# Design review: a minibinder for an HTH hxlR-type protein

The target was an HTH hxlR-type domain-containing protein from Mycobacteriales.

Target sequence: MSGSGEPGERAARAIALRVFAAVSTKWGLRVLEEIAGGRTRFRELHRAIDGISFRMLTLTLRELEHNGVLTRYDHHTANPRVDYALTEAGTQLLATVHGLCGWSRTHLDSLLTAPAHRPE

Starting binder sequence: DSKKELRKLYRIWKNPGSSKKEKRNALRKIKKIYKKAIRKIKKGKLKSEEDEELALLIIIIMLTIIYVIRYGDEGFDYDEFFDD

Structure prediction before any mutation:
């Protein structure tokens, strides 16, 4: 038996860390916010996010898709069309991150000043 | 230890009494710790619960800073803040 908890718990924590890491990048949170606000196409996102390059938007979208936060839909129309949408997990994650940031803006400093674990 | 250093840096960044230079220096150090943590996460190299806790803490700090810069009146340019 491992010394650091159940294997399924450790795998879940690793997945959660990767997902939060993907959102915590320079543009990750902003891209999610714009998609949630109704901008679902690459050019719409590029226009909405001042200062983002084509390359950075491409990389940010790929990272978020890789981690299951958004999906890319190909509509299979006569004119090629691709839309981005948040997954159910991505929608809930965005709400969670906004709540976390509001909370931590108020409380994080006090939690960081608490003593480390005390020896027994 | 690493949590104590993060705590110190975040307090400097958040403190209204800190100069802009002190805040930029604290943030530069926070970004360095963040980049190391992200590399370990992506490579699957977090080996202990303590490492996972530290990684989560630095991610929360970075998200909070991004949120405050975007929605606060800090006076930092978002692009300039991250281009270093």
């Amino acid at each position: 038996m491992s010394g650091s908890g159940e294997p399924g718990e450790r795998a879940a924590r690793a997945i959660a860390l990767r997902v939060f890491a993907a959102v915590s990048t320079k543009w990750g949170l902003r891209v999610l916010e714009e998609i949630a606000g109704g901008r679902t196409r690459f050019r719409e996102l590029h226009r909405a996010i001042d200062g983002i390059s084509f390359r950075m938007l491409t990389l940010t979208l790929r990272e978020l898709e890789h981690n299951g936060v958004l999906t890319r839909y190909d509509h299979h129309t006569a004119n090629p069309r691709v839309d981005y949408a948040l997954t159910e997990a991505g929608t809930q994650l965005l709400a969670t991150v906004h709540g976390l940031c509001g909370w931590s803006r108020t409380h994080l400093d006090s939690l960081l000043t608490a003593p480390a674990h005390r020896p027994e | 230890d690493s949590k104590k250093e993060l705590r110190k840096l975040y307090r400097i960044w958040k403190n209204p009494g800190s100069s802009k230079k002190e805040k930029r220096n604290a943030l530069r150090k926070i970004k360095k710790i963040y980049k190391k943590a992200i590399r370990k996460i992506k490579k699957g190299k977090l080996k202990s619960e303590e490492d996972e806790e530290l990684a989560l803490l630095i991610i929360i700090i970075m998200l909070t800073i991004i949120y405050v810069i975007r929605y606060g009146d800090e006076g930092f340019d978002y692009d300039e803040f991250f281009d270093d």

Every structure and binding outcome here was predicted by computation, and none was measured.

## Helix 3 and its flanking contacts

Design 1 introduced Leu57Ile and Tyr78Phe into the starting binder, the first parent, and predicted binding was essentially unchanged. Isoleucine at binder position 57, in helix 3, met target Leu112 just as leucine had. In helix 4, Phe78 kept the contact with target Trp27 and added Lys26, suggesting that the tyrosine hydroxyl mattered little in this parent. Neither mutation was kept.

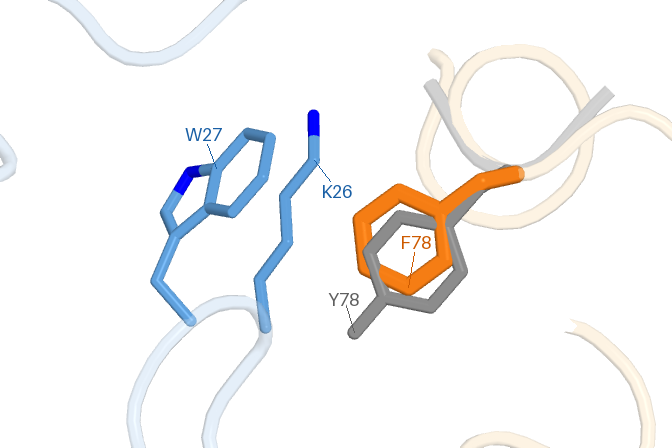
Tyr78Phe beside target Lys26 and Trp27, with the old side chain in gray, the new one in orange and target residues in blue. Each close-up shows one of several predicted models, with close polar atoms joined by dashes; the discussion ignores those that don't recur across predictions.

Design 2 combined Ile41Phe with Thr64Ile, and predicted binding was reduced. Phe41, in binder helix 2, still lay against target Leu17 and Arg18 and also reached Ala21. Binder Thr64 had hydrogen-bonded to target Ser104; isoleucine could not, and it traded contact with Arg105 for Cys101. Losing that bond was a plausible cost, although the bulkier residue at 41 could also have been responsible. The parent stayed.

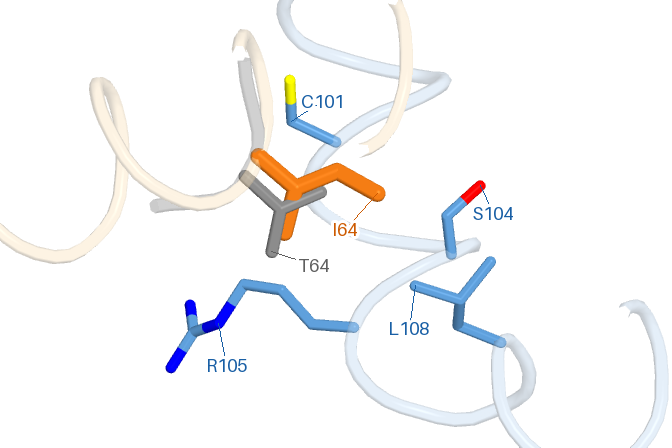
Thr64Ile with target Cys101, Ser104, Arg105 and Leu108.

Design 3, carrying Ile61Thr and Tyr67Asp, was level with the parent by the score. Binder Ile61 had only grazed target Leu108 and Leu112, whereas threonine settled against Leu108. Asp67 kept the tyrosine's contact with target Cys101 and formed a salt bridge to Arg105, while binder Lys14 lost its hydrogen bond to that arginine's backbone. Gains and losses may have cancelled, and the pair was dropped.

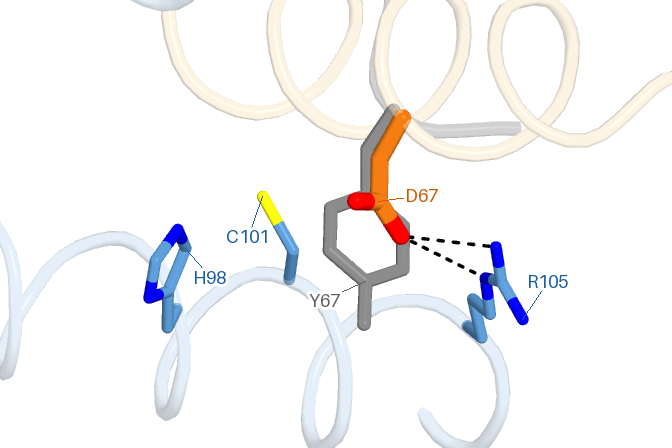
Tyr67Asp with target His98, Cys101 and Arg105.

With Tyr34Trp and Val68Ile, design 4 improved predicted binding. In binder helix 2, Tyr34 had hydrogen-bonded to both the side chain and backbone of target Ser24. Tryptophan kept the side-chain bond, gave up the backbone one and spread its larger ring onto Thr25. Ile68 rested against target Arg105, as valine had. Either larger side chain may have buried more surface, so neither could be credited alone. This design became the parent.

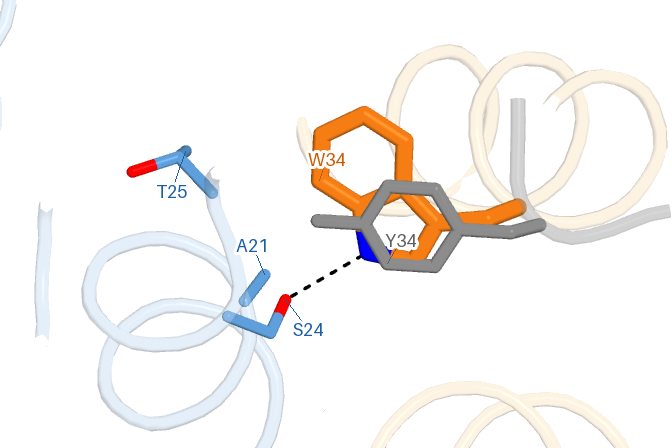
Tyr34Trp with target Ala21, Ser24 and Thr25.

Design 5 made the mutations Ile41Leu and Ile68Ala and was inferior by the score. Leu41 preserved the contacts with target Leu17 and Arg18 and added a backbone hydrogen bond to Arg18. Alanine at 68 hardly reached target Arg105, and neighboring binder Tyr67 lost contact with Gly102. The truncation seemed the likelier cause, since an arginine's long aliphatic stem offers a surface for nonpolar side chains. Both mutations were discarded.

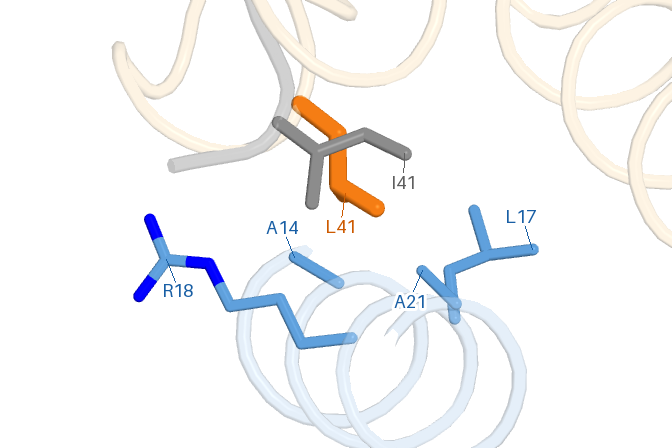
Ile41Leu with target Ala14, Leu17, Arg18 and Ala21.

Design 6 paired Ala55Trp with Phe76Tyr, and predicted binding was far weaker. The binder could not be placed reliably on the target, leaving no new contacts to interpret. In the parent, Ala55 had brushed target Leu17, and Phe76 had sat in a loop without a consistent target partner. Tryptophan may have been too large for its site, or the added hydroxyl may have disturbed the loop. The parent was retained.

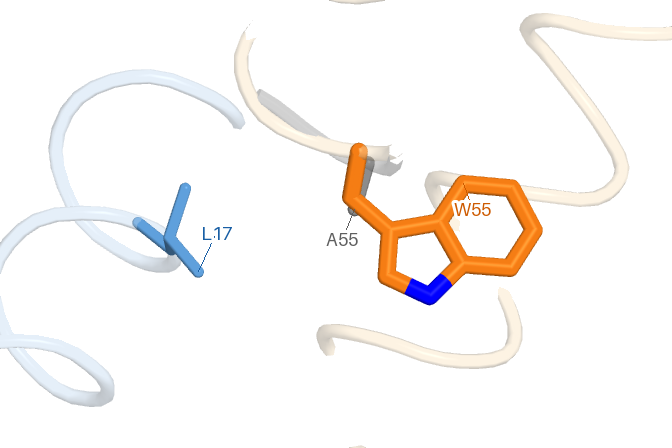
Ala55Trp with target Leu17.

## Helix 4 and the end of helix 3

Design 7 brought in Tyr71Lys and Phe82Trp, giving stronger predicted binding. Binder Tyr71 had touched and hydrogen-bonded to target Glu33, whereas lysine merely skimmed Arg105. In helix 4, Trp82 covered target Thr25 as well as the Lys26 that phenylalanine had contacted, and binder Ile66 came against Ser24. Broader coverage of this patch may have outweighed the lost hydrogen bond, though the mutations were not tested separately. Both were carried into the new parent.

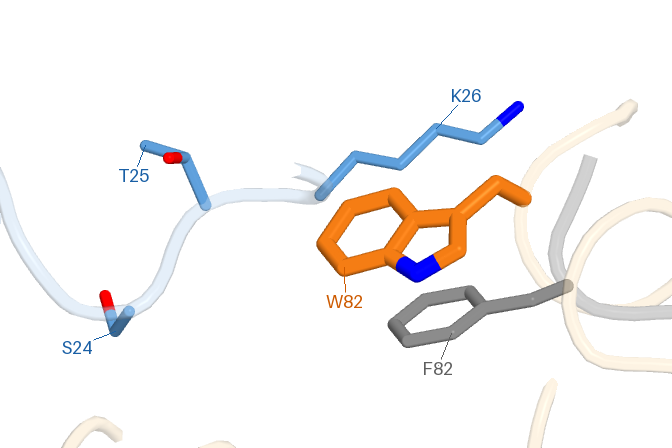
Phe82Trp with target Ser24, Thr25 and Lys26.

In design 8, Arg70Lys alone reduced predicted binding. Both side chains formed a salt bridge with target Glu33, but only arginine also lay against target Arg30. Lysine removed that close approach of like charges, and binder Trp34 gained a hydrogen bond to the Ser24 backbone, yet neither change compensated. Arginine's reach and flat guanidinium group apparently supplied something beyond charge, and it stayed in the parent.

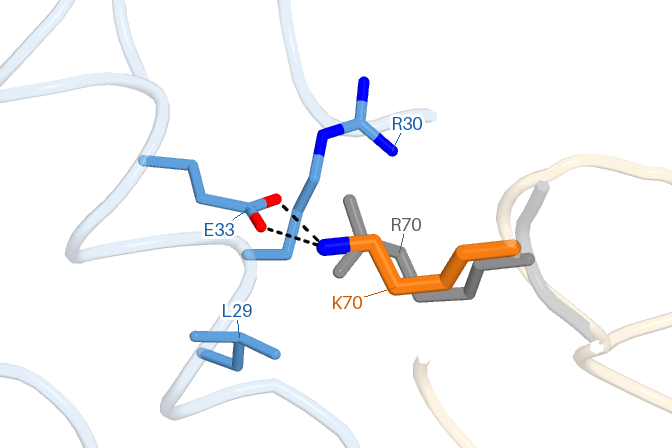
Arg70Lys with target Leu29, Arg30 and Glu33.

Design 9 joined Ile68Asp to the reversion Trp82Phe and was far inferior by the score. Asp68 stayed against target Arg105 and even formed a salt bridge with it. Phe82 kept target Lys26 but lost Thr25, and binder Ile66 parted from Ser24. The smaller ring, the cost of partly burying a carboxylate, or both may have outweighed the new ion pair. Neither mutation went forward.

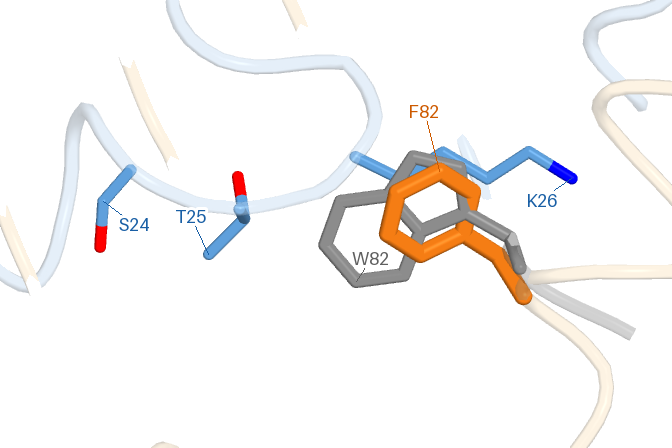
Trp82Phe with target Ser24, Thr25 and Lys26.

Design 10 tested Lys71Gly, which left predicted binding about the same. The lysine's marginal contact with target Arg105 disappeared, and binder Arg70 moved away from target Arg30. Lys71 therefore seemed to contribute little, implying that design 7 had benefited from Trp82 or from removing the tyrosine. It also suggested that the Arg30 contact alone did not explain the preference for arginine at 70. The parent kept Lys71.

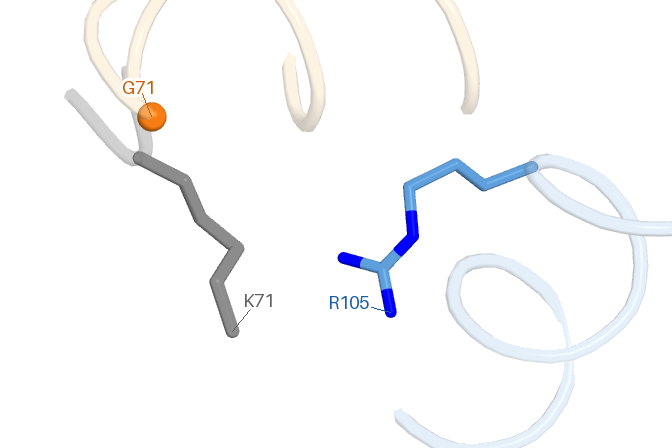
Lys71Gly with target Arg105.

## Around target Arg105 and Glu33

Design 11 made Tyr67Asp on its own, and predicted binding improved. The binder's tyrosine had leaned on target Cys101 and Arg105; aspartate held on to Cys101 and paired with the arginine's positive charge. Binder Arg70 also shifted from target Arg30 to Leu29, Trp34 gained a hydrogen bond to the Ser24 backbone, and Glu49 reached target Gly3. The salt bridge was the most direct explanation. The same mutation had brought no net gain in design 3, perhaps because of the accompanying Ile61Thr or the different background. Design 11 became the parent.

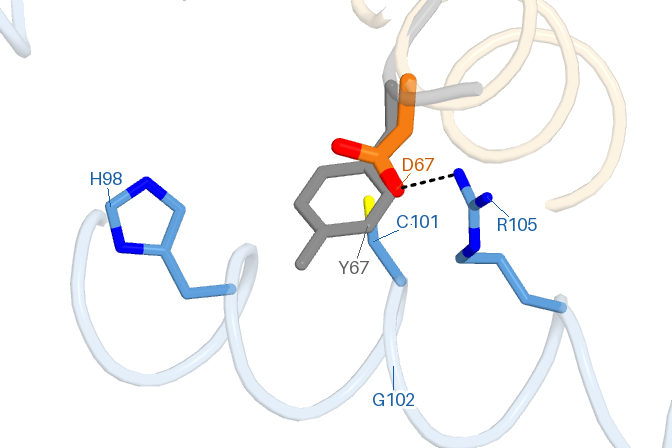
Tyr67Asp with target His98, Cys101, Gly102 and Arg105.

Predicted binding was unchanged in design 12, which carried Lys3Arg and Asp73Glu. Neither residue at position 3, in binder helix 1, engaged the target consistently. Asp73, in the loop after helix 3, already had a salt bridge to target Arg105, and glutamate preserved it, so the loop seemed able to accommodate a longer acid. The parent stood.

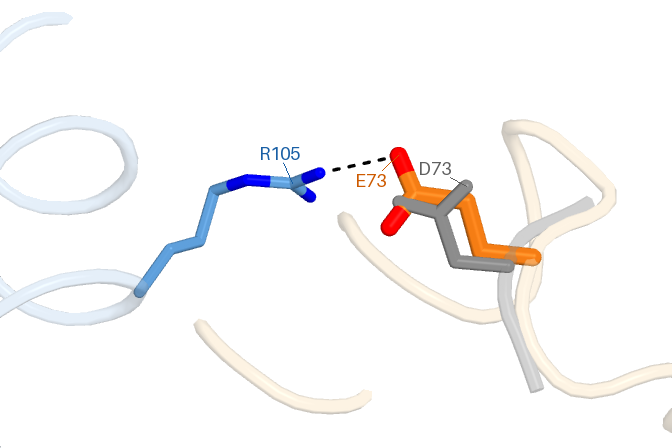
Asp73Glu with target Arg105.

Design 13 combined Arg70Lys and Asp73Glu, a pair expected to hurt binding. The salt bridges to target Glu33 and Arg105 both survived, but lysine lacked the arginine's contact with target Leu29. Because Asp73Glu had been tolerated in design 12 and Arg70Lys had been costly alone, the lysine was the probable cause. The pair was set aside.

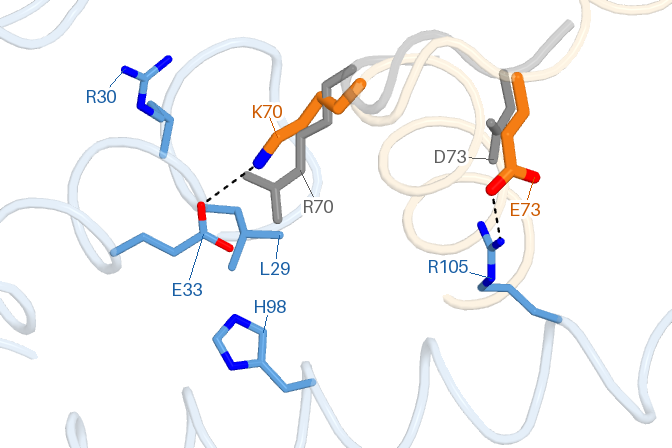
Arg70Lys and Asp73Glu with target Leu29, Arg30, Glu33, His98 and Arg105.

Design 14, with Lys14Arg and Ile61Ala, roughly matched the parent by the score. In binder helix 1, position 14 exchanged contact with target Asp109 for a hydrogen bond to the Arg105 backbone. Ile61 had been at the margin of target Leu108 and Leu112, so alanine had little to lose there. Helix 1 gained contacts with target Leu112 and Thr113, while Trp34 lost its bond to the Ser24 backbone. These shifts appeared to balance, and neither mutation was adopted.

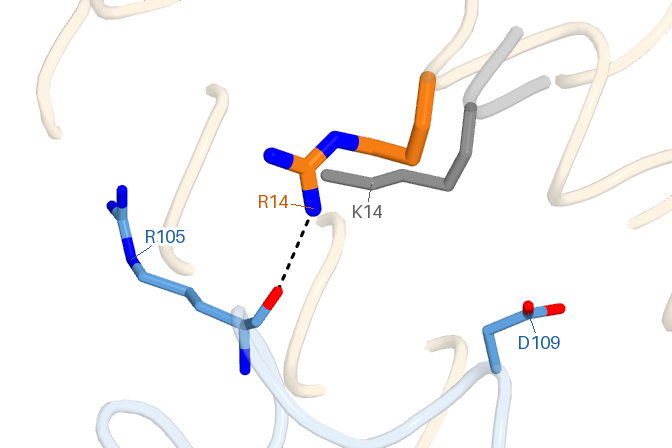
Lys14Arg with target Arg105 and Asp109.

Design 15 coupled Arg70Lys with Phe76Val, and predicted binding was greatly reduced. Lys70 again kept target Glu33 and lost Leu29, while neither residue at binder position 76 had a lasting target contact. The contacts thus did not explain why the loss exceeded that of design 13. Phe76 may have supported the binder's own structure between helices 3 and 4, which would also fit design 6. The parent remained in place.

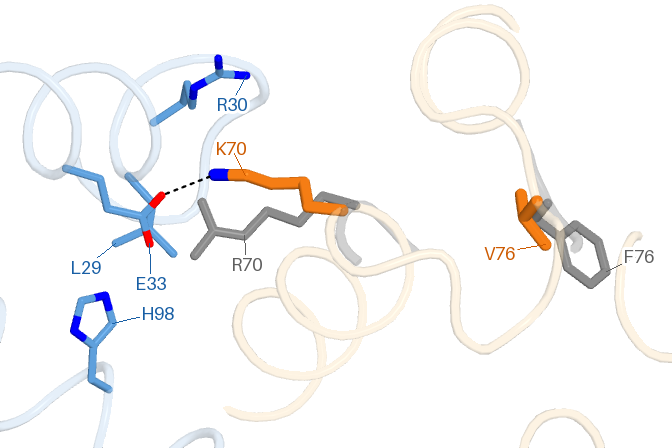
Arg70Lys and Phe76Val with target Leu29, Arg30, Glu33 and His98.

Lys20Leu and Asp73Glu, in design 16, made no appreciable difference to predicted binding. Position 20, in binder helix 2, had no regular target partner before or after, and Glu73 reproduced the aspartate's salt bridge to target Arg105. Either acid again seemed adequate, and the parent was not replaced.

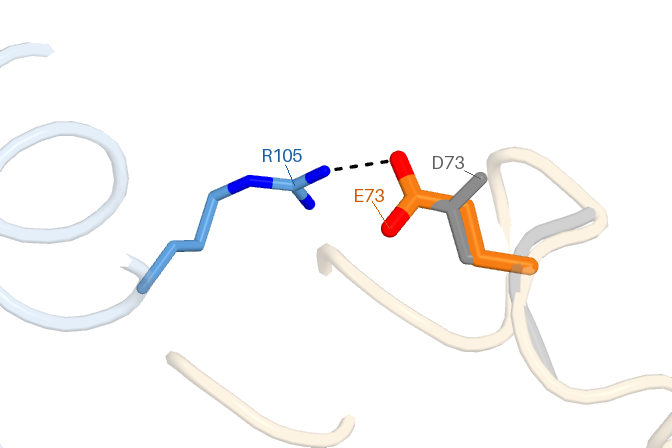
Asp73Glu beside target Arg105.

Design 17 put Lys14Arg together with Arg70Lys, and predicted binding was weaker. Binder Arg14 left target Asp109 for the Arg105 backbone, as in design 14, where that exchange had been tolerated. Lys70 held target Glu33 without touching Leu29, again pointing to the loss of arginine as the likely cost. Neither mutation was retained.

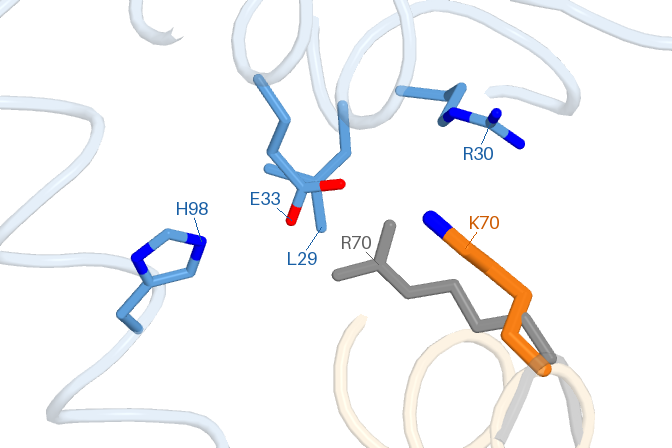
Arg70Lys with target Leu29, Arg30, Glu33 and His98.

Design 18 carried Trp34Leu and Arg70Phe, which together were expected to hurt binding severely. Leucine lost the tryptophan's hydrogen bonds to target Ser24 and its coverage of Ser24 and Thr25. Phenylalanine lay against target Arg30 instead of Leu29 and could not form the salt bridge to Glu33. Two polar anchors went at once, so their shares of the loss could not be separated. The parent was kept.

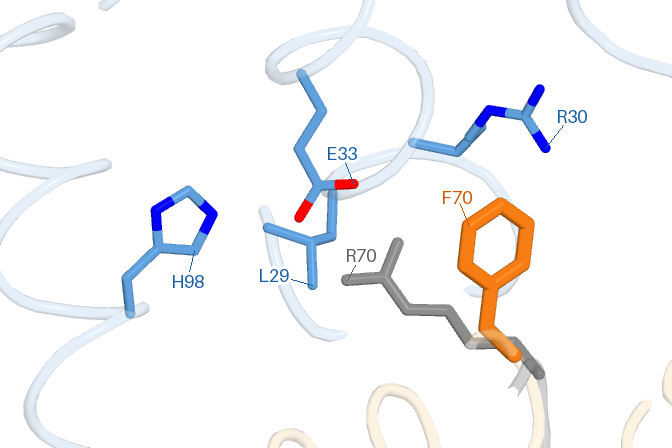
Arg70Phe with target Leu29, Arg30, Glu33 and His98.

## The whole interface

Design 11 was the best overall, carrying Tyr34Trp, Tyr67Asp, Val68Ile, Tyr71Lys and Phe82Trp. Its predicted binding was far stronger than that of the starting binder, and its interface was modelled with confidence.

Final binder sequence: DSKKELRKLYRIWKNPGSSKKEKRNALRKIKKIWKKAIRKIKKGKLKSEEDEELALLIIIIMLTIIDIIRKGDEGFDYDEFWDD

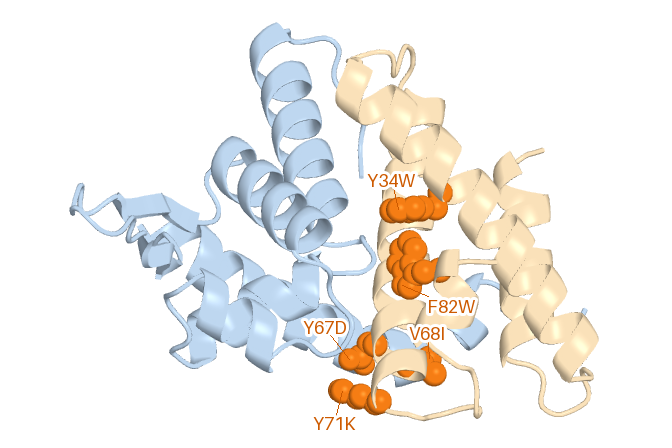
The final complex, with the target in pale blue, the binder in pale orange and side chains that differ from the start as orange spheres.

The predictions favored large aromatic side chains over target Ser24, Thr25 and Lys26, with tryptophan at binder positions 34 and 82, although each was only ever changed alongside another position. Around target Arg105, they favored aspartate at 67, the only gain traced to a single mutation, next to a branched nonpolar residue at 68. Either acid served at 73. At position 70, facing target Glu33 and Leu29, they consistently preferred arginine to lysine.

These positions surrounded a largely nonpolar center. Binder Ile38, Ile41, Leu56 and Ile59 covered the target helix bearing Leu17, Phe20 and Ala21, Ile60 met target Leu100, and Leu63 met Val23 and Val97, while Thr64 hydrogen-bonded to target Ser104. At the edges, binder Tyr10 lay against target Leu108 and Leu112, and salt bridges joined Lys42 to target Glu63, Glu52 to target Arg10 and Arg13, and Asp79 and Asp83 to target Lys26. Of these binder residues, only 41 and 64 were varied, so the others' roles rested on modelled contacts alone. Positions 3, 14, 20, 57, 61, 71 and 78 appeared tolerant of the substitutions tried.

The predictions argued most clearly against replacing Arg70. With less certainty, because the mutations came in pairs, they disfavored smaller side chains at 34 and 82, alanine or aspartate at 68, losing the hydroxyl at 64, tryptophan at 55, and replacing Ile41 or Phe76, even though Phe76 made no consistent contact with the target.